Student: What is the target, and where does the binder sit?

Tutor: It is the MI domain of human eukaryotic translation initiation factor 4 gamma 2. An antibody Fv is modelled against a mostly helical site with both charged and nonpolar side chains. Every structure and outcome here comes from computation rather than measurement.

Student: The target sequence is: ELLKLTETVVTEYLNSGNANEAVNGVREMRAPKHFLPEMLSKVIILSLDRSDEDKEKASSLISLLKQEGIATSDNFMQAFLNVLDQCPKLEVDIPLVKSYLAQFAARAIISELVSISELAQPLE

The starting Fv is: VH: EVQLVQSGAEVKKPGSSVKVSCKASGYNALYIIIHWVRQAPGQGLEWIGEIIPGSAETKYNQKFKDRATLTVDKSTSTAYMELSSLRSEDTAVYYCARPLGPFYYEGFAVWGQGTLVTVSS VL: DIQMTQSPSSVSASVGDRVTITCKASQSVYDFFAWYQQKPGKSPKLLIYKTSTLLSGVPSRFSDSGSGTDFTLTISSLQPEDFATYFCQQDYSDTVTFGGGTKVEIK

Co-folded model of the target and the binder:
Amino acid sequence: ELLKLTETVVTEYLNSGNANEAVNGVREMRAPKHFLPEMLSKVIILSLDRSDEDKEKASSLISLLKQEGIATSDNFMQAFLNVLDQCPKLEVDIPLVKSYLAQFAARAIISELVSISELAQPLE
Amino acid sequence: EVQLVQSGAEVKKPGSSVKVSCKASGYNALYIIIHWVRQAPGQGLEWIGEIIPGSAETKYNQKFKDRATLTVDKSTSTAYMELSSLRSEDTAVYYCARPLGPFYYEGFAVWGQGTLVTVSS
Amino acid sequence: DIQMTQSPSSVSASVGDRVTITCKASQSVYDFFAWYQQKPGKSPKLLIYKTSTLLSGVPSRFSDSGSGTDFTLTISSLQPEDFATYFCQQDYSDTVTFGGGTKVEIK
């Protein structure tokens, strides 16, 4: 149920670019804090077969969710590890997935969502 | 295969502290939560708290907040639970546990073998 | 804290019996819920998490149902290795809590 709501909110956001509606949609889910890593993993995954602009939108949404106090840096890292662990499966349909994830990590560092040291071990 | 190996049994006097270790073997992930749970003889399970090894971010059961300290040594893949001001009712088996992945609600799939802490005068 | 009230506290059953254990949360925990099995002198063993997700290697005779506040663990045909204590757990709130346990004994 929460996963389906997440897919709806994220897909509408990637199509429209309306960040305020996306944040409101996330708040209306009233999801427990423990769901947030899975929510952020879906934000990343749903963008993987989309344009580079949509991937930047996905990163912007994650940063905004942190700014709004909904998500944390730990939630992003947990989501990132989950998606990274799925790379062998994801590479079948998305050959450049590791490159895309490196770009998500870079954008997270630039926006100060995480530090370089936090990402060093998982990216090896 | 992930394993959690805990330090050995301890006998402590009231008022002292104990520090139990929990070493992860196999695949080690800095962002998978380590939980601490205790079980007094013949009793149920009681959650003490959790720690995210990478950030050292902690969360505690309010009952233990003033006496429990969770830490991690990343270089040795070892988590620690320290409990101070021990009383006889702190006599219990102390467990570390974790899920298989980074999501919180995946249940505690991996448990340490348990560490008996006995507090007696 | 969310209280997890487990019943019965014990049950006497024979091999082949259907055993039902219930757990009630003091407020909704949605599907952030798990069942554990514990044998004497051993660590707890995860059976089911996120309601209906059977851990790999857990026999299909174990199932659960429910969401929100009322949860049920069912053992469809009790086997000798199933005699143990069973605990429910919620991981929805900031404080993880367990039920008081249900001891399943040989009749």

How do we name residues?

Tutor: H: and L: mark the binder's heavy and light chains, and target residues have no prefix. Numbering is sequential along each chain. Each mutant is made from, and compared with, the working design, the best so far.

Student: Would H:K59Y, in CDR-H2, compromise the binder's hold?

Tutor: Unlikely; the predicted hold stays about the same. Lysine grazes H34, whereas tyrosine rests against K33, but H:Y31 loses contact with M77, so gains and losses may cancel. We keep lysine.

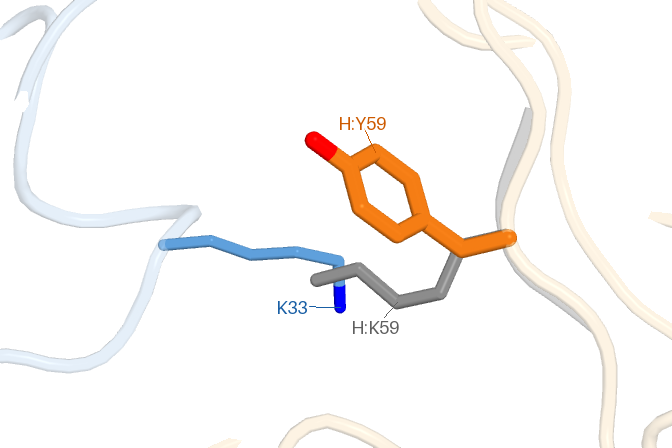
H:K59Y near K33, with the old side chain overlaid in gray, the new one orange and target residues blue. Throughout, dashed lines are the polar contacts of just the one model drawn; the description keeps to bonds found in a majority of the models.

Student: Does H:P102F, in CDR-H3, weaken or strengthen binding?

Tutor: It strengthens predicted binding. Proline lies against Q78 and N82; phenylalanine keeps both and reaches L81. Its larger ring plausibly buries more nonpolar surface. This becomes the working design.

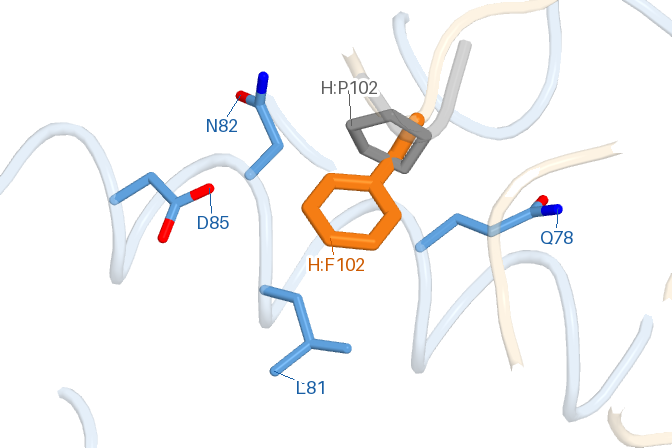
H:P102F with Q78, L81, N82 and D85.

Student: Will H:I52L in CDR-H2, with H:F103N in CDR-H3, let the binder engage more strongly?

Tutor: No, probably less strongly, by the prediction. Isoleucine sits against D74, which leucine only brushes. Asparagine keeps E38 and hydrogen-bonds to N82, but gives up the ring's contacts with P37 and S41. Either change could be responsible.

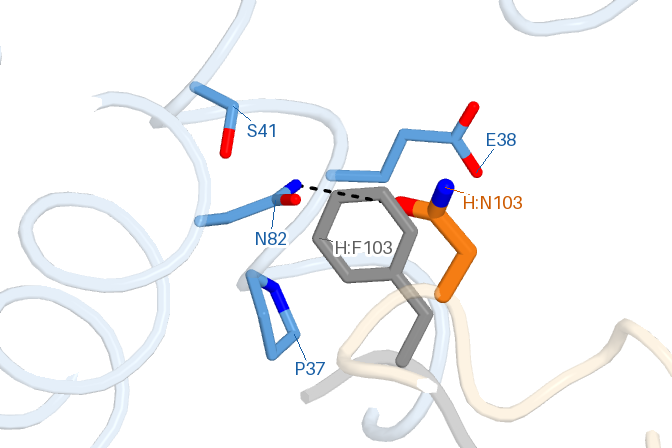
H:F103N with P37, E38, S41 and N82.

Student: After H:F103N together with neighbouring H:Y104L, does the binder attach better?

Tutor: Yes, it is predicted to attach far better, and both changes carry forward. Asparagine only skims E38 and N82, while leucine keeps tyrosine's packing against H34, P37 and Q78 without its hydrogen bond. The light chain gains contacts with R30, H34 and F35. Perhaps a slimmer loop lets it settle closer, but neither change can take sole credit.

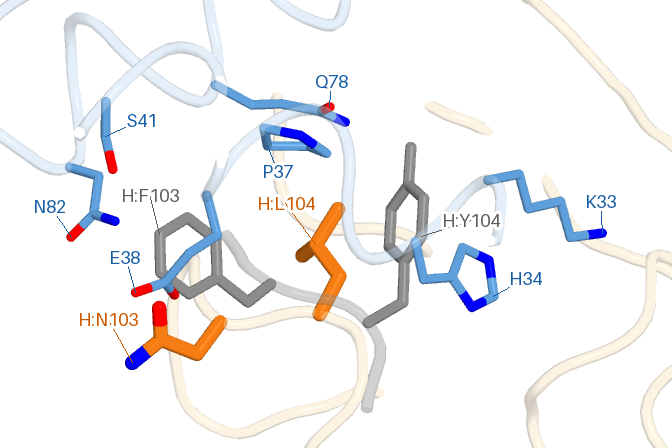
H:F103N and H:Y104L with H34, P37, E38, Q78 and N82.

Student: Would H:L104T be preferred over the working design?

Tutor: No, the working design is expected to bind better. Threonine hydrogen-bonds to the H34 backbone but loses leucine's reach to P37 and Q78. Nonpolar bulk seems more useful here than that bond.

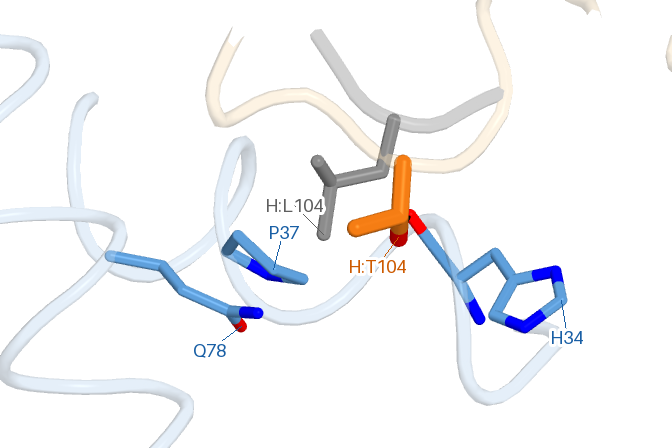
H:L104T with H34, P37 and Q78.

Student: Would H:F102R compromise the hold?

Tutor: Yes, severely, in the prediction. Arginine forms a salt bridge with D85 and still meets L81 and N82, but loses Q78, as does H:L104. The charge pair apparently cannot replace the ring's fit.

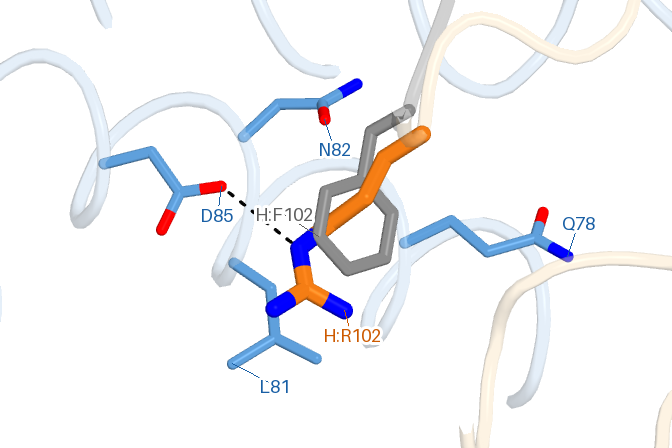
H:F102R with Q78, L81, N82 and D85.

Student: Do H:I52L and H:P53L, in CDR-H2, weaken or strengthen binding?

Tutor: They greatly weaken modelled binding. H:L52 meets D74 as isoleucine does, and neither H:P53 nor its replacement has a lasting target contact. Elsewhere, packing against Q78, N82 and Q121 is lost. Removing a rigid proline may reshape the loop, though the pairing leaves that uncertain.

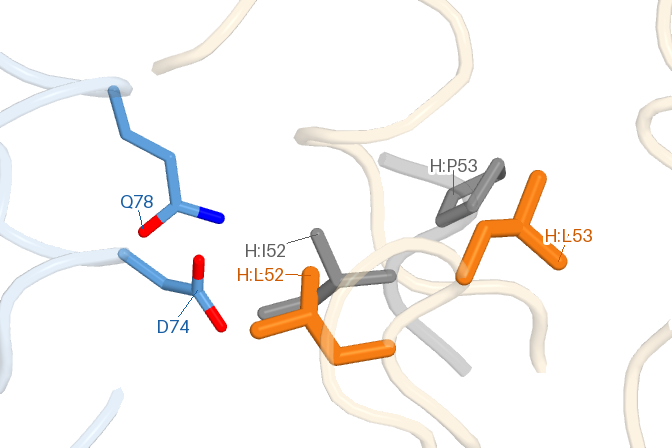
H:I52L and H:P53L with D74 and Q78.

Student: Will H:Y27A in CDR-H1, with L:Y30E in CDR-L1, give stronger engagement?

Tutor: No, predicted engagement is far weaker. Alanine loses tyrosine's packing and hydrogen bond with D85. Glutamate reaches target residue L2, whereas L:Y30 has no stable contact. Losing the heavy-chain ring may be the cost, but it isn't tested alone.

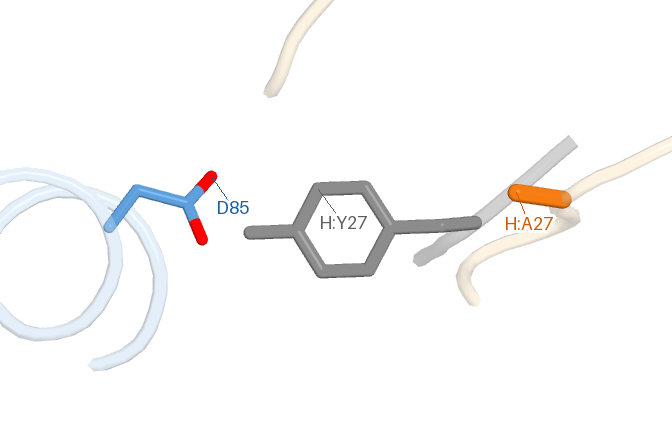
H:Y27A with D85.

Student: After H:E57S, in CDR-H2, does the binder attach better?

Tutor: Yes, computed attachment improves. Glutamate puts a negative charge beside acidic D74, scarcely touching it; serine hydrogen-bonds to it. Trading repulsion for a small neutral donor is a likely explanation. Serine joins the working design.

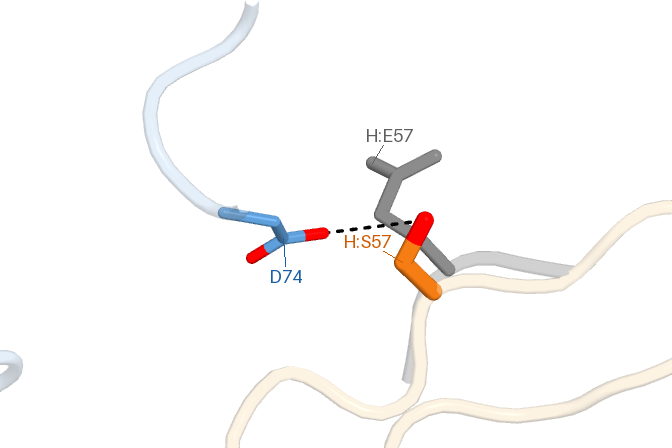
H:E57S with D74.

Student: Would a mutant with L:L55A in CDR-L2 and L:V96L in CDR-L3 be preferred?

Tutor: No, predicted binding slightly favors the working design. Neither L:L55 nor its replacement holds the target. L:L96 presses on H34, which valine only grazes, but the bond from H:S57 to D74 disappears, possibly outweighing that gain.

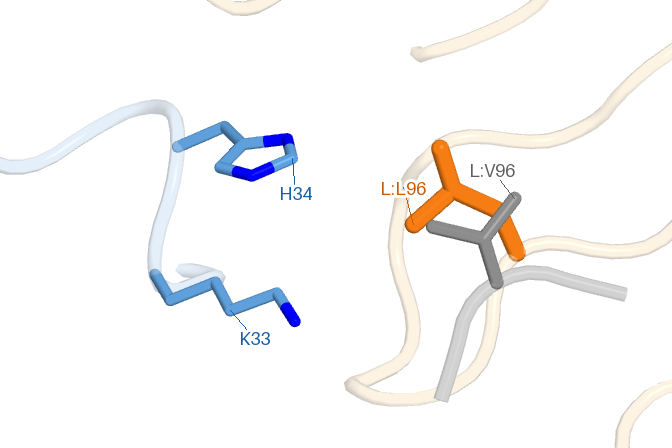
L:V96L with K33 and H34.

Student: Would H:G54S, in CDR-H2, compromise the hold?

Tutor: Yes, the modelled hold loosens. Glycine lightly touches Q121; serine hydrogen-bonds to D74, but H:L30 comes off Q121 and P122, and H:Y31 off D74. The loop may need glycine's small size or backbone freedom.

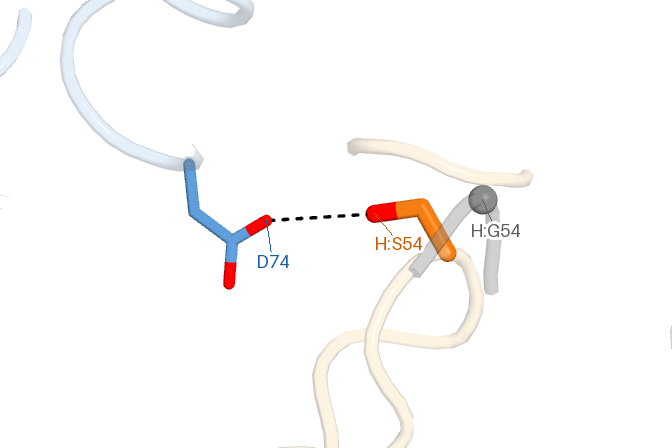
H:G54S with D74.

Student: Does L:D91H, in CDR-L3, weaken or strengthen binding?

Tutor: It weakens predicted binding sharply. Aspartate both nestles against H34 and hydrogen-bonds to it, while histidine manages only a bond through its backbone. A compact carboxylate probably suits the target's imidazole better than a second ring does.

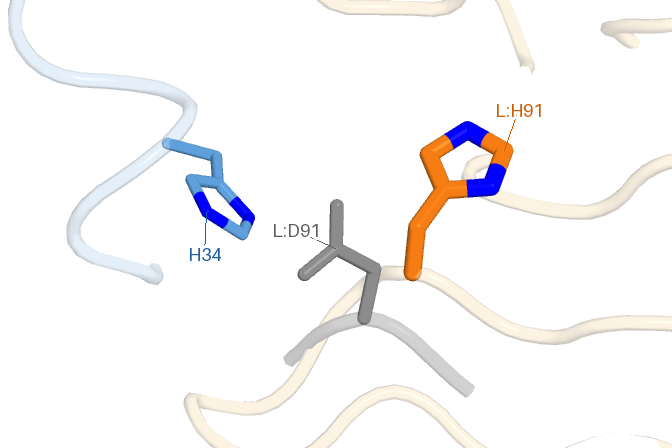
L:D91H with H34.

Student: Will H:I33P in CDR-H1, with L:V96L, let the binder engage more strongly?

Tutor: Yes, more strongly in the prediction, so both enter the working design. Isoleucine grazes H34 and Q78, and proline just Q78; the light-chain residue skims H34 before and after. These contacts don't explain the gain.

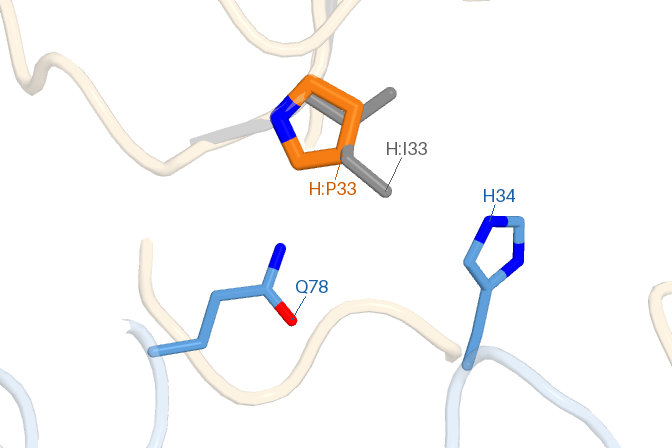
H:I33P with H34 and Q78.

Student: After H:I52H, does the binder attach better?

Tutor: No, it is expected to attach less well. Both residues lie against D74, but H:Y31 loses D74, and H:L30 loses Q121 and P122. The polar ring may shift the neighbouring loop.

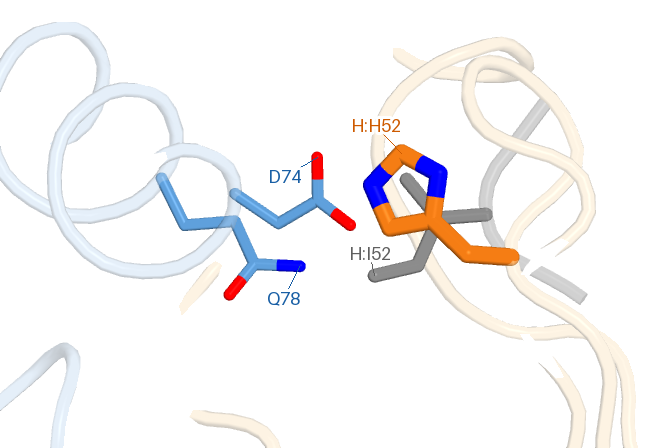
H:I52H with D74 and Q78.

Student: Would H:G54N, with L:F32Y in CDR-L1, be preferred over the working design?

Tutor: No, the working design is predicted to bind far better. Asparagine adds only glancing contacts with D74 and E118. Tyrosine keeps phenylalanine's contacts with L2 and F35 but loses P32, and the salt bridge from H:E50 to K33 breaks. Either change could contribute.

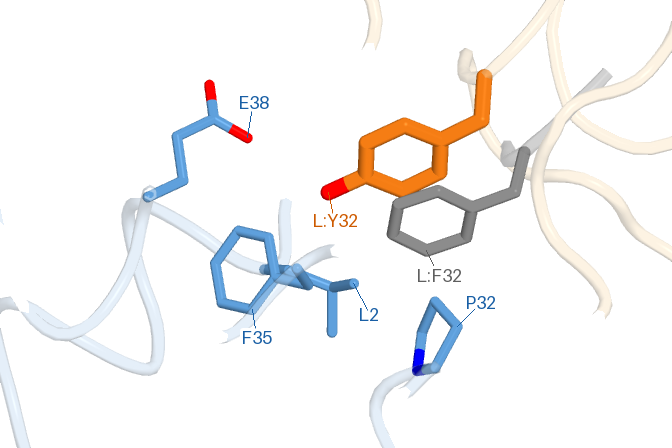
L:F32Y with target residues L2, P32, F35 and E38.

Student: Would H:F102H compromise the hold?

Tutor: Yes, the computed hold weakens. Histidine keeps L81 and N82 and hydrogen-bonds to D85, but loses Q78. As with arginine, a polar link to D85 seems a poor trade for phenylalanine's packing.

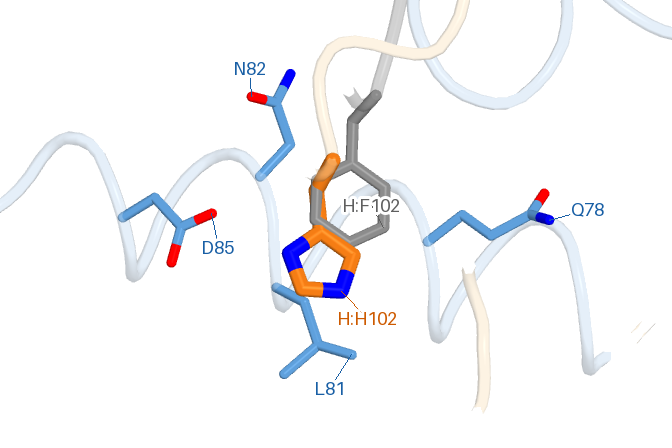
H:F102H with Q78, L81, N82 and D85.

Student: Which design ranks highest overall?

Tutor: The one carrying H:I33P, H:E57S, H:P102F, H:F103N, H:Y104L and L:V96L. It is predicted to bind far better than the start, with a confidently modelled interface: VH: EVQLVQSGAEVKKPGSSVKVSCKASGYNALYIPIHWVRQAPGQGLEWIGEIIPGSASTKYNQKFKDRATLTVDKSTSTAYMELSSLRSEDTAVYYCARPLGFNLYEGFAVWGQGTLVTVSS VL: DIQMTQSPSSVSASVGDRVTITCKASQSVYDFFAWYQQKPGKSPKLLIYKTSTLLSGVPSRFSDSGSGTDFTLTISSLQPEDFATYFCQQDYSDTLTFGGGTKVEIK

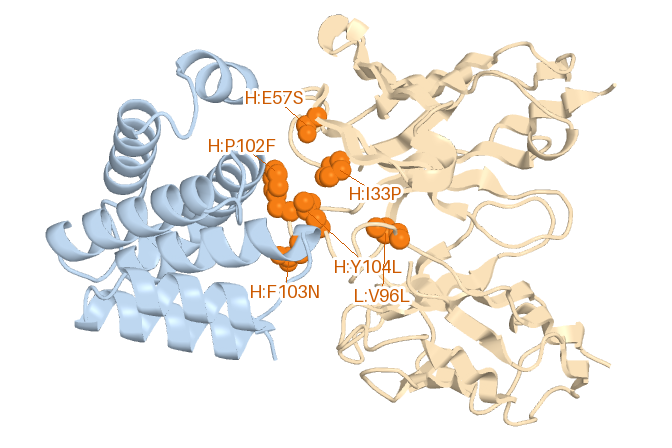
The whole complex, with the target pale blue, the binder pale orange and the changed side chains as orange spheres.

Student: So what does this target want from a binder?

Tutor: The predictions favor a nonpolar ring, H:F102, across Q78, L81 and N82, and leucine over threonine at H:104, in a loop that also carries H:N103. Around H34 they favor a short acidic partner, L:D91. Beside D74 they favor a small hydrogen-bond donor, H:S57, with nonpolar H:I52 and glycine at H:54 retained.

Other residues carry the modelled interface without being tested singly. H:L30 and H:Y31 cover the patch around M77, L81 and P122, H:S55 bonds to D74, and H:E50 pairs with K33. The aromatic H:Y105, L:F32 and L:Y92 share the stretch from P32 to E38.

The predictions disfavor an acid at H:57, arginine or histidine at H:102, and histidine at H:52 or L:91. On this surface, a new hydrogen bond or salt bridge tends not to repay the packing it displaces.